# Substitutions in a minibinder against a Luteimonas CdiI protein

A methionine in a loop begins the chain of our target, a CdiI immunity protein domain-containing protein from Luteimonas. The sequence shown may be just one domain of it.

Target sequence: MSDFPALRNFLSAYFHQDWAVEHDTPGAVVDYFVEGESALQVAQLRDEIARLLEQGLDEDELAGQVRDLGSEYDPSLDGGNYQEWLRDIEERLTA

Starting 92-residue minibinder: DEDDEEKKEKIKKKIKNIEFYFQAFLSRAKRIIRLIIKLIEVKEKVEEGEDAEENEEIMEITMGYLVRNTKNLLRLFIFLIEEIIELIALLN

Predicted structure:
Amino acid sequence: MSDFPALRNFLSAYFHQDWAVEHDTPGAVVDYFVEGESALQVAQLRDEIARLLEQGLDEDELAGQVRDLGSEYDPSLDGGNYQEWLRDIEERLTA
Amino acid sequence: DEDDEEKKEKIKKKIKNIEFYFQAFLSRAKRIIRLIIKLIEVKEKVEEGEDAEENEEIMEITMGYLVRNTKNLLRLFIFLIEEIIELIALLN
């Protein structure tokens, strides 16, 4: 919890239980975040994602951490996984 | 002594988290103010008959964002208070 404040803010505020009513895709949610938040907060989110991915967690461990941080989106329902989703977010925050 | 070093590191982390949540709270509050201003402007356009159907749809969308952002503001405040309470516990 306290190790990932930007991820907690991002996941709990933007990937809430009704996120799909508001946005067509997970990528659209990321775009909405970038539009509305400061460059400093976007950079901190990107750094935290990199740090989480560096922990070498397996998929079940990664899913558990992401859910504990507040995400209501499960990428496995779209044929993906949490590692792929987090890398996609990281890349999208770079562009 | 090792406990003191560990406690000092926890305190530094809590301070950093407090700073982050406070800045995020302020940013969210500013966004809410902008949404309120937009809602007022759209309501005036509807009352004047300017593109009423389009502006009524924009009003509904803006209202939805206002509610969501207000819930997120509360969540950020709770995160901030939790970090402060935990910091106080570490100082005792």
């Amino acid at each position: 919890m306290s190790d990932f404040p930007a991820l907690r803010n991002f996941l709990s505020a933007y990937f809430h239980q009704d996120w799909a009513v508001e946005h067509d895709t997970p990528g659209a949610v990321v775009d909405y975040f970038v539009e509305g938040e400061s460059a400093l907060q976007v950079a901190q989110l990107r750094d935290e994602i990199a740090r989480l991915l560096e922990q070498g967690l397996d998929e079940d461990e990664l899913a558990g951490q992401v859910r504990d941080l507040g995400s209501e989106y499960d990428p496995s329902l779209d044929g993906g996984n949490y590692q792929e989703w987090l890398r996609d977010i990281e890349e999208r925050l770079t562009a | 002594d090792e406990d003191d070093e560990e406690k000092k590191e926890k305190i530094k982390k809590k301070i950093k988290n407090i700073e982050f949540y406070f800045q995020a709270f302020l940013s969210r509050a500013k966004r809410i103010i902008r949404l309120i201003i937009k809602l007022i402007e759209v309501k005036e356009k509807v009352e004047e008959g300017e593109d009423a159907e389009e502006n009524e749809e924009i009003m509904e969308i803006t209202m939805g964002y206002l509610v969501r952002n207000t819930k997120n503001l509360l969540r950020l405040f709770i995160f901030l208070i939790e970090e402060i309470i935990e910091l106080i516990a570490l100082l005792n």

Nothing here is measured: all structures and effects on binding come from a structure prediction model. Every substitution is in the binder, and each variant is compared with the parent, the best design so far. The first parent has no reliable placement on the target.

## N17Q

Does lengthening Asn17 in binder helix 1 to glutamine help? The parent offers no dependable contacts to go on.

Result: Predicted binding is weaker. The variant has no reliable pose either, so the cause is unclear.

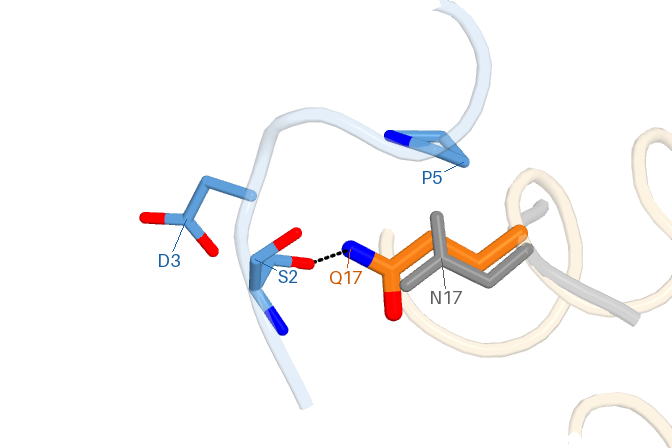
N17Q near target Ser2, Asp3 and Pro5, with the old side chain gray, the new one orange and target residues blue. Dashes in these pictures mark polar contacts in a single prediction; the text counts only contacts that most of the models share.

## K13E, F20M, R68S and L76F

What happens when Lys13 and Phe20 in binder helix 1 change along with Arg68 and Leu76 in helix 2? Their partners are unknown.

Result: The variant is less likely to bind, by the model. Its placement remains uncertain, and no substitution can be singled out.

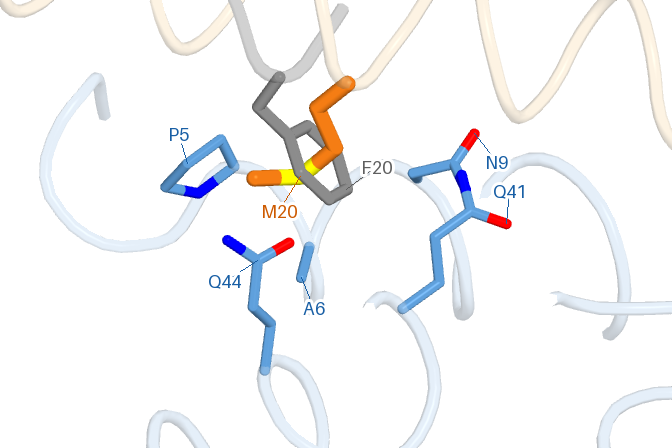
F20M near target Pro5, Ala6, Asn9, Gln41 and Gln44.

## R75E

Binder Arg75, in helix 2, has no known partner yet. What does reversing its charge do?

Result: The reversal is predicted to weaken binding. An acidic target may disfavor extra negative charge, but no trustworthy pose supports that guess.

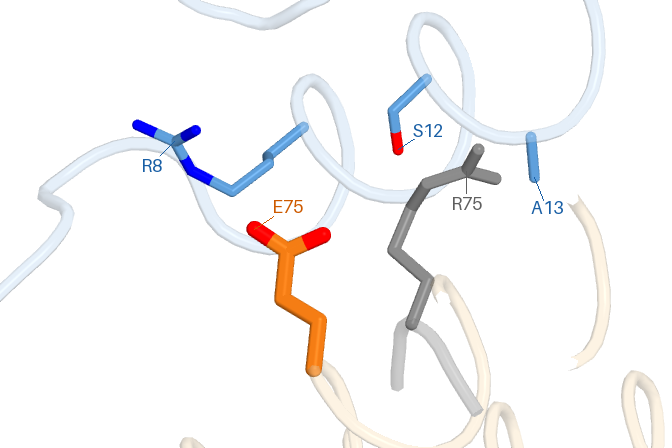
R75E near target Arg8, Ser12 and Ala13.

## F20L

Does leucine serve better than the ring of binder Phe20, whose contacts are also unknown?

Result: Predicted binding is essentially unchanged. The pose is still unresolved, and the parent stays.

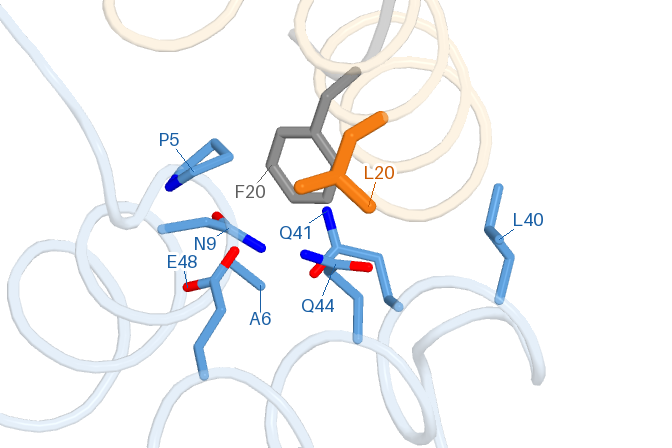
F20L near target Pro5, Ala6, Asn9, Gln41 and Gln44.

## A24F

Binder Ala24, in helix 1, has no established contacts. What if its methyl group grows into an aromatic side chain?

Result: The substitution is predicted to strengthen binding, and this variant becomes the parent. A credible pose appears, with Phe24 against target Pro5, Ala6, Gln41 and Gln44. The ring probably anchors the binder by covering helical surface that alanine cannot reach.

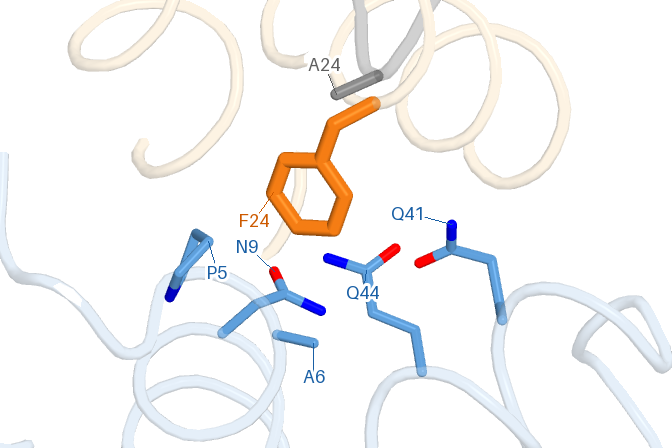
A24F in an overlay with target Pro5, Ala6, Asn9, Gln41 and Gln44.

## R68Y

Binder Arg68 forms a salt bridge with target Glu22 and hydrogen-bonds to target His16 and the Ala13 backbone. Can tyrosine take over?

Result: By the model, this variant is less likely to bind, and its placement becomes unreliable. Tyrosine can hydrogen-bond, but the missing positive charge probably matters.

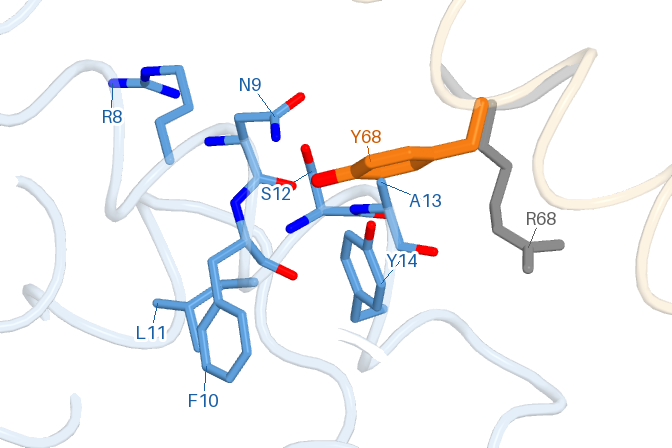
R68Y in an overlay with target residues including Ser12, Ala13 and Tyr14.

## R31K, L35E and L76I

Binder Arg31, in helix 1, pairs with target Glu37 and hydrogen-bonds to the target's Gly36 backbone. Binder Leu35 and Leu76 only graze target Tyr32 and Met1, respectively. How does changing all three turn out?

Result: Predicted binding is much weaker, with no dependable pose. Lysine keeps the charge but may not reproduce arginine's hydrogen bonding, while Glu35 adds an acid near an acidic surface. These effects cannot be separated.

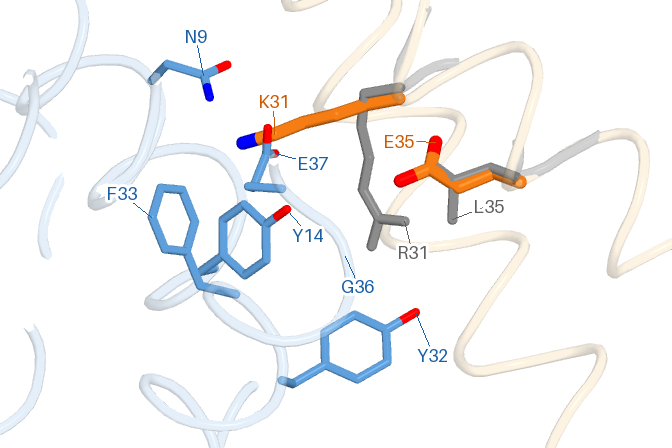
R31K and L35E in an overlay with target Tyr32, Phe33, Gly36 and Glu37.

## I36K

Binder Ile36, in helix 1, makes no lasting contact with the target. What does lysine do here?

Result: It is predicted to weaken binding sharply, and the pose dissolves. Interface contacts do not explain this. Isoleucine may support the binder's own core, where a charge would be costly.

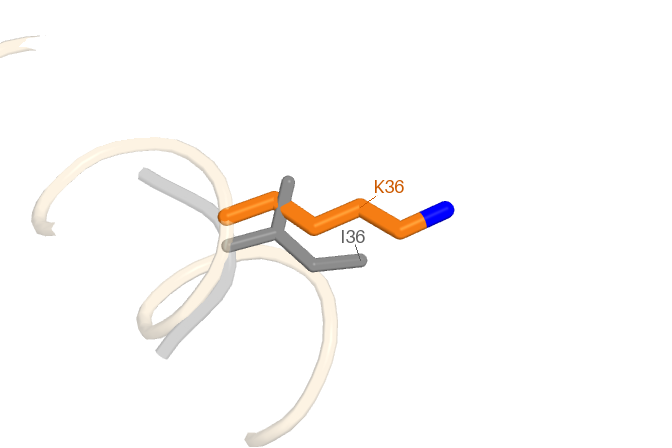
I36K in an overlay, with no target residue close enough to draw.

## F20K, F24W, R28H and R31A

Binder Phe20 and Phe24 both rest on target Pro5, while binder Arg28 and Arg31 form salt bridges with target Glu37. What follows from replacing this stretch of contacts?

Result: The model finds the variant far less likely to bind and cannot place it reliably. Lost salt bridges, a charge beside the target's proline or an oversized ring could each contribute.

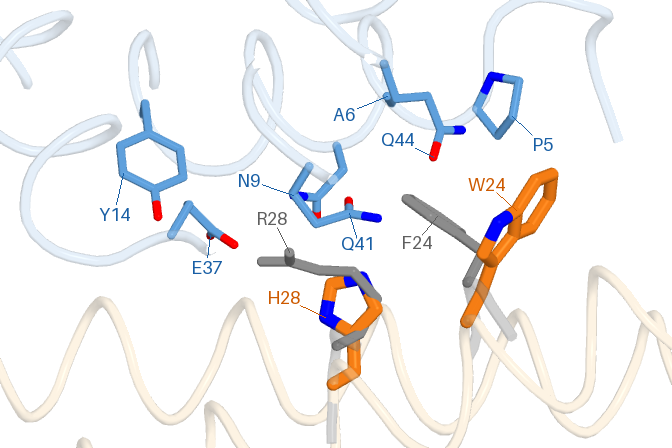
F24W and R28H in an overlay with target Pro5, Ala6, Asn9, Tyr14, Glu37, Gln41 and Gln44.

## R31K, R68Y, T70F and F79W

Binder Arg31 and Arg68 pair with target Glu37 and Glu22, respectively. In binder helix 2, Phe79 lies against target Met1 and Thr70 has no regular partner. How do a lysine and three new aromatic side chains fare?

Result: Predicted binding is far weaker, and no clear pose remains. R68Y is unfavorable alone and probably contributes, but the other shares are unknown.

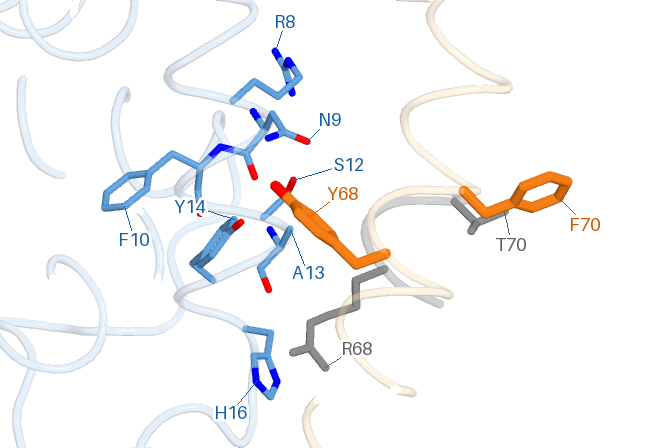
R68Y and T70F in an overlay with target residues including Ser12, Ala13, Tyr14 and His16.

## F20I, Y21D, F22T and F79W

Binder Phe20 touches target Pro5, and binder Phe79 touches target Met1. Binder Tyr21 touches both and hydrogen-bonds to the target's Ser2 backbone, while binder Phe22 has no stable contact. What if all four rings are replaced?

Result: Predicted binding is stronger, and all four substitutions carry forward. The pose shifts, putting Ile20 against target Pro5, Ala6 and Gln44. Asp21 forms a salt bridge with target Arg8 and a hydrogen bond to target Asn9. Trp79 leans on that same arginine, and Thr22 stays out of the interface.

Elsewhere, binder Lys13 gains a salt bridge with target Asp3, and binder Phe24 leaves target Pro5 and Gln44. Better charge pairing plausibly helps, though no single substitution can take the credit.

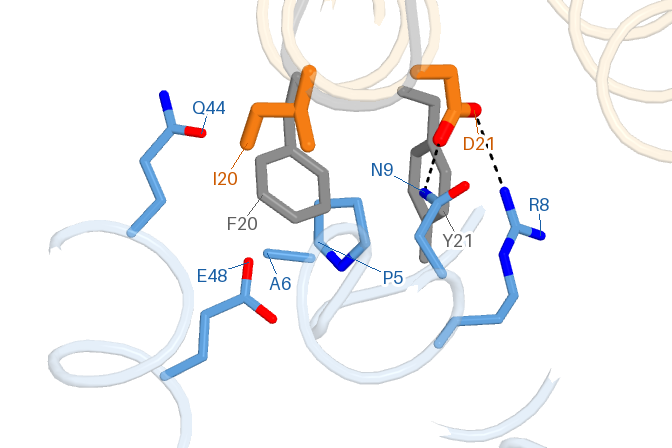
Y21D and F20I in an overlay with target Pro5, Ala6, Arg8, Asn9, Gln44 and Glu48.

## K14V, I61K and E83N

Binder Lys14, in helix 1, lies against target Met1. In helix 2, Glu83 forms a salt bridge with target Arg8, and Ile61 has no consistent contact. What is the effect of changing them together?

Result: The combination is predicted to strengthen binding and becomes the parent. Val14 keeps the contact with target Met1, Asn83 trades the salt bridge for a hydrogen bond to that methionine's backbone, and Lys61 finds no partner. Binder Asn17 and Glu86 also reach the methionine, so a closer fit around the target's N-terminus may explain the joint gain.

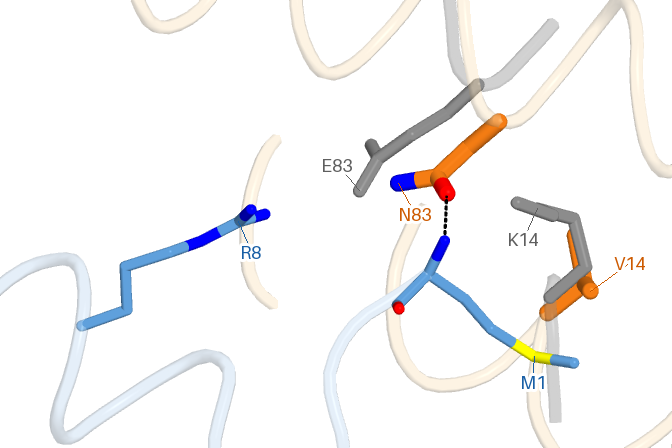
K14V and E83N near target Met1 and Arg8.

## F24A

Binder Phe24 now sits among target Ala6, Asn9, Phe33, Glu37 and Gln41. With the interface rearranged, what does a return to alanine do?

Result: Predicted binding is much weaker. Ala24 only brushes target Asn9, Glu37 and Gln41, and new contacts from binder Gln23, Ser27 and Arg31 do not compensate. Together with A24F, this suggests that the ring fills a space central to the interface.

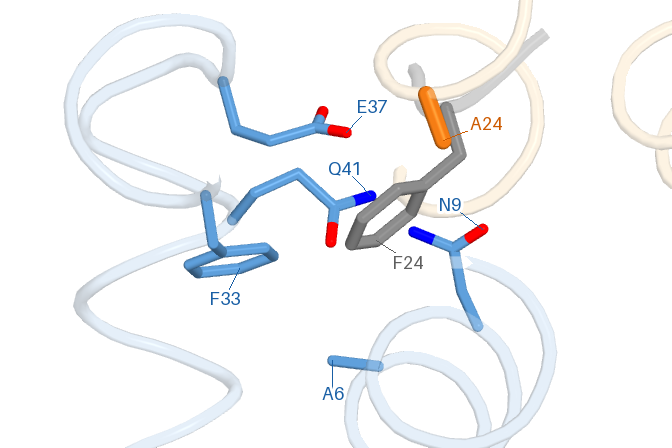
F24A near target Ala6, Asn9, Phe33, Glu37 and Gln41.

## Y65V

Binder Tyr65, in helix 2, presses against target Glu22. How does the smaller valine compare?

Result: This variant is more likely to bind, by the model, and becomes the parent. Val65 scarcely reaches target Glu22, so added contact is not the explanation. Removing the ring might ease crowding around that acid, which also pairs with binder Arg68.

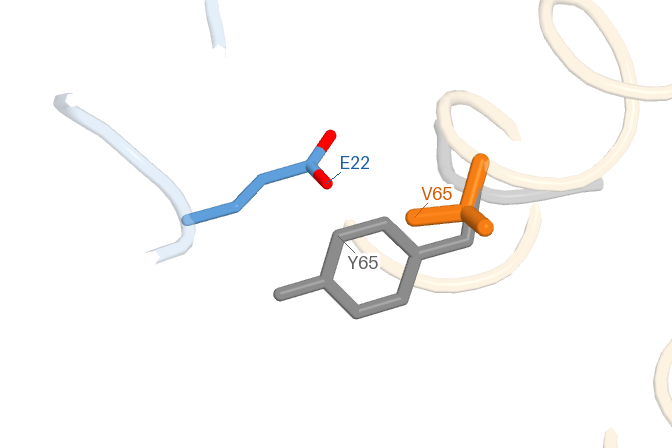
Y65V near target Glu22.

## E60I

Binder Glu60, in helix 2, has no persistent target partner. Does a hydrophobic side chain make a difference?

Result: Predicted binding is about the same, so the parent stays. Ile60 also remains clear of the target, which probably explains the indifference.

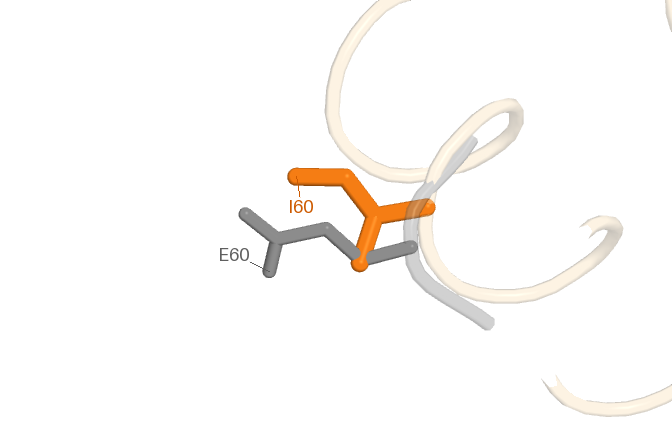
E60I, with no target residue close enough to draw.

## R68Y

Binder Arg68 now forms salt bridges with target Asp18 and Glu22 and hydrogen-bonds to target His16. How does tyrosine fare in this setting?

Result: The substitution is predicted to weaken binding. Tyr68 touches target His16 and hydrogen-bonds to target Asp18, but the salt bridges vanish, as does the hydrogen bond from binder Arg75 to the target's Ser12 backbone. Both tests of R68Y alone suggest that this acidic patch prefers a positive partner.

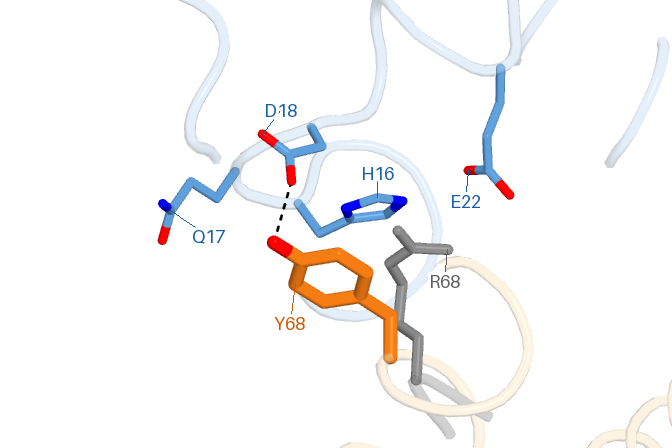
R68Y near target His16, Gln17, Asp18 and Glu22.

## K10Y, N17A, I20S and F24M

Along binder helix 1, Lys10 touches target Met1, Asn17 hydrogen-bonds to the target's Ser2 backbone, Ile20 covers target Pro5 and Ala6, and Phe24 reaches target Phe33. What comes of substituting all four?

Result: The variant is far less likely to bind, by the model, and has no credible pose. Losing the ring, the isoleucine's nonpolar bulk and the asparagine's amide probably removes several supports at once.

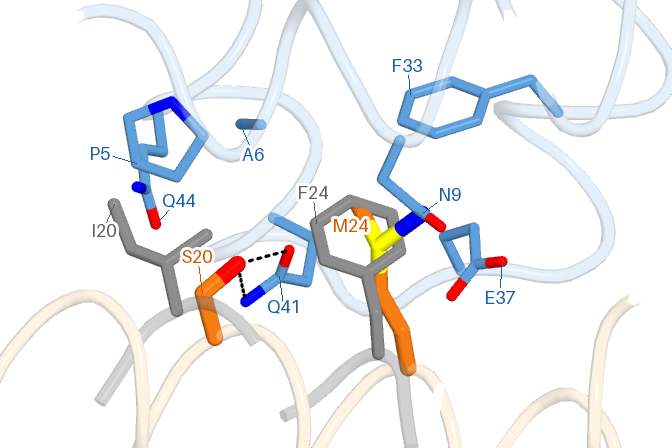
F24M and I20S near target Pro5, Ala6, Asn9, Phe33, Glu37, Gln41 and Gln44.

## I20E, R28H, R31Y and E86Y

Binder Ile20 covers target Pro5 and Ala6, and binder Arg28 only skims the target. Binder Arg31 hydrogen-bonds to target Tyr14, and binder Glu86 to the target's Met1 backbone. How does this set perform?

Result: Predicted binding is far weaker, with the placement in doubt. A charge against nonpolar target residues is one plausible cause, and disrupted hydrogen bonds are another.

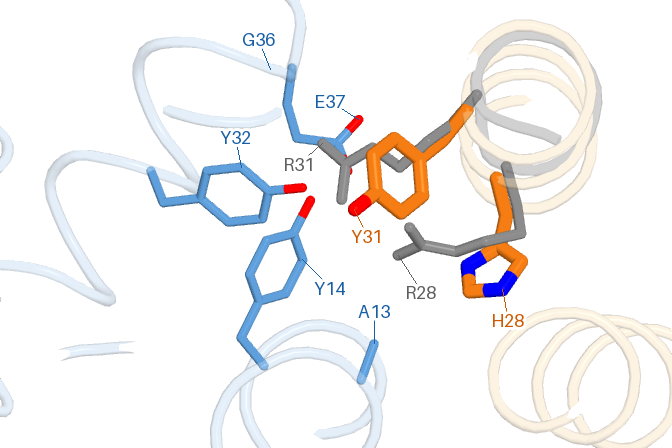
R31Y and R28H in an overlay with target Ala13, Tyr14, Tyr32, Gly36 and Glu37.

## N17Q, D21Y, R75T and L76E

Binder Asn17 and Arg75 hydrogen-bond to the target backbone at Ser2 and Ser12, respectively. Binder Asp21 pairs with target Arg8, and binder Leu76 grazes target Asn9. What happens when all four change?

Result: The set is predicted to weaken binding greatly, leaving no reliable pose. Losing the salt bridge and disturbing the bonds to the backbone may both matter. An earlier parent holds a pose with Tyr21, so that residue need not be the cause.

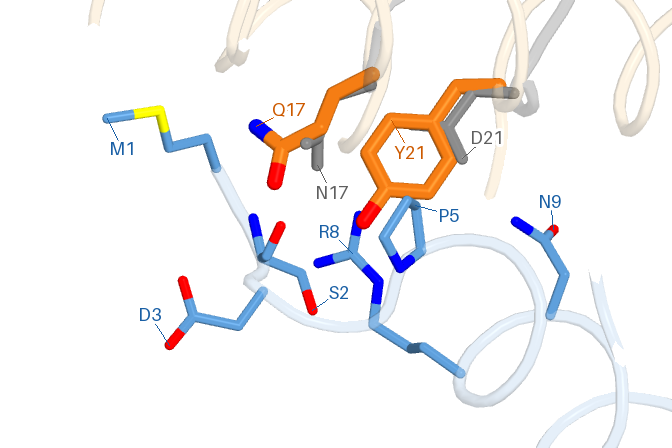
N17Q and D21Y in an overlay with target Met1, Ser2, Asp3, Pro5, Arg8 and Asn9.

## The resulting design

The best design overall is the Y65V variant, which also carries K14V, F20I, Y21D, F22T, A24F, I61K, F79W and E83N. Its modelled interface is confident, and its predicted binding is far stronger than that of the starting design.

Final sequence: DEDDEEKKEKIKKVIKNIEIDTQFFLSRAKRIIRLIIKLIEVKEKVEEGEDAEENEEIMEKTMGVLVRNTKNLLRLFIWLIENIIELIALLN

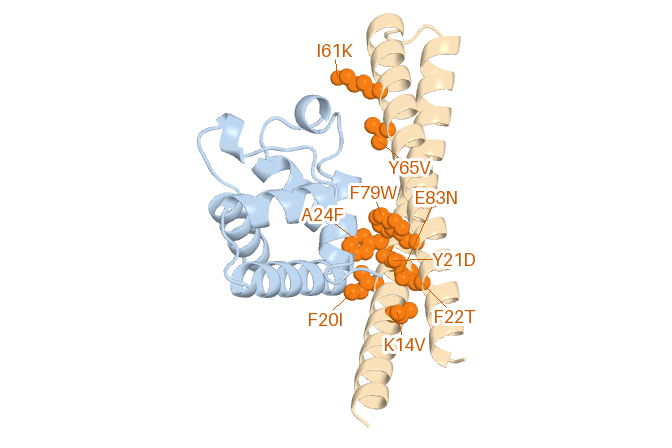
The final complex, with the target pale blue, the binder pale orange and side chains that differ from the start as orange spheres.

## What this target wants from a binder

The predictions favor phenylalanine at binder position 24, among target Ala6, Asn9, Phe33, Glu37 and Gln41, and arginine at 68, facing target His16, Asp18 and Glu22. They also prefer valine to tyrosine at 65. Single substitutions support each of these choices.

Other preferences rest mainly on grouped substitutions and modelled contacts. Binder position 20 suits a hydrophobic side chain over target Pro5 and Ala6, while Asp21 and Trp79 in the binder complement target Arg8. Binder Lys13 pairs with target Asp3, and binder Val14, Asn17, Asn83 and Glu86 surround target Met1. Binder Arg31 and Arg75 supply hydrogen bonds to target Tyr14 and the Ser12 backbone, respectively.

The predictions argue against shrinking binder position 24 to alanine, removing the charge at 68 or putting lysine at 36, even though that position lies outside the interface. More tentatively, avoid charged or small polar residues at 20 and replacements for Asn17, Arg31 or Arg75.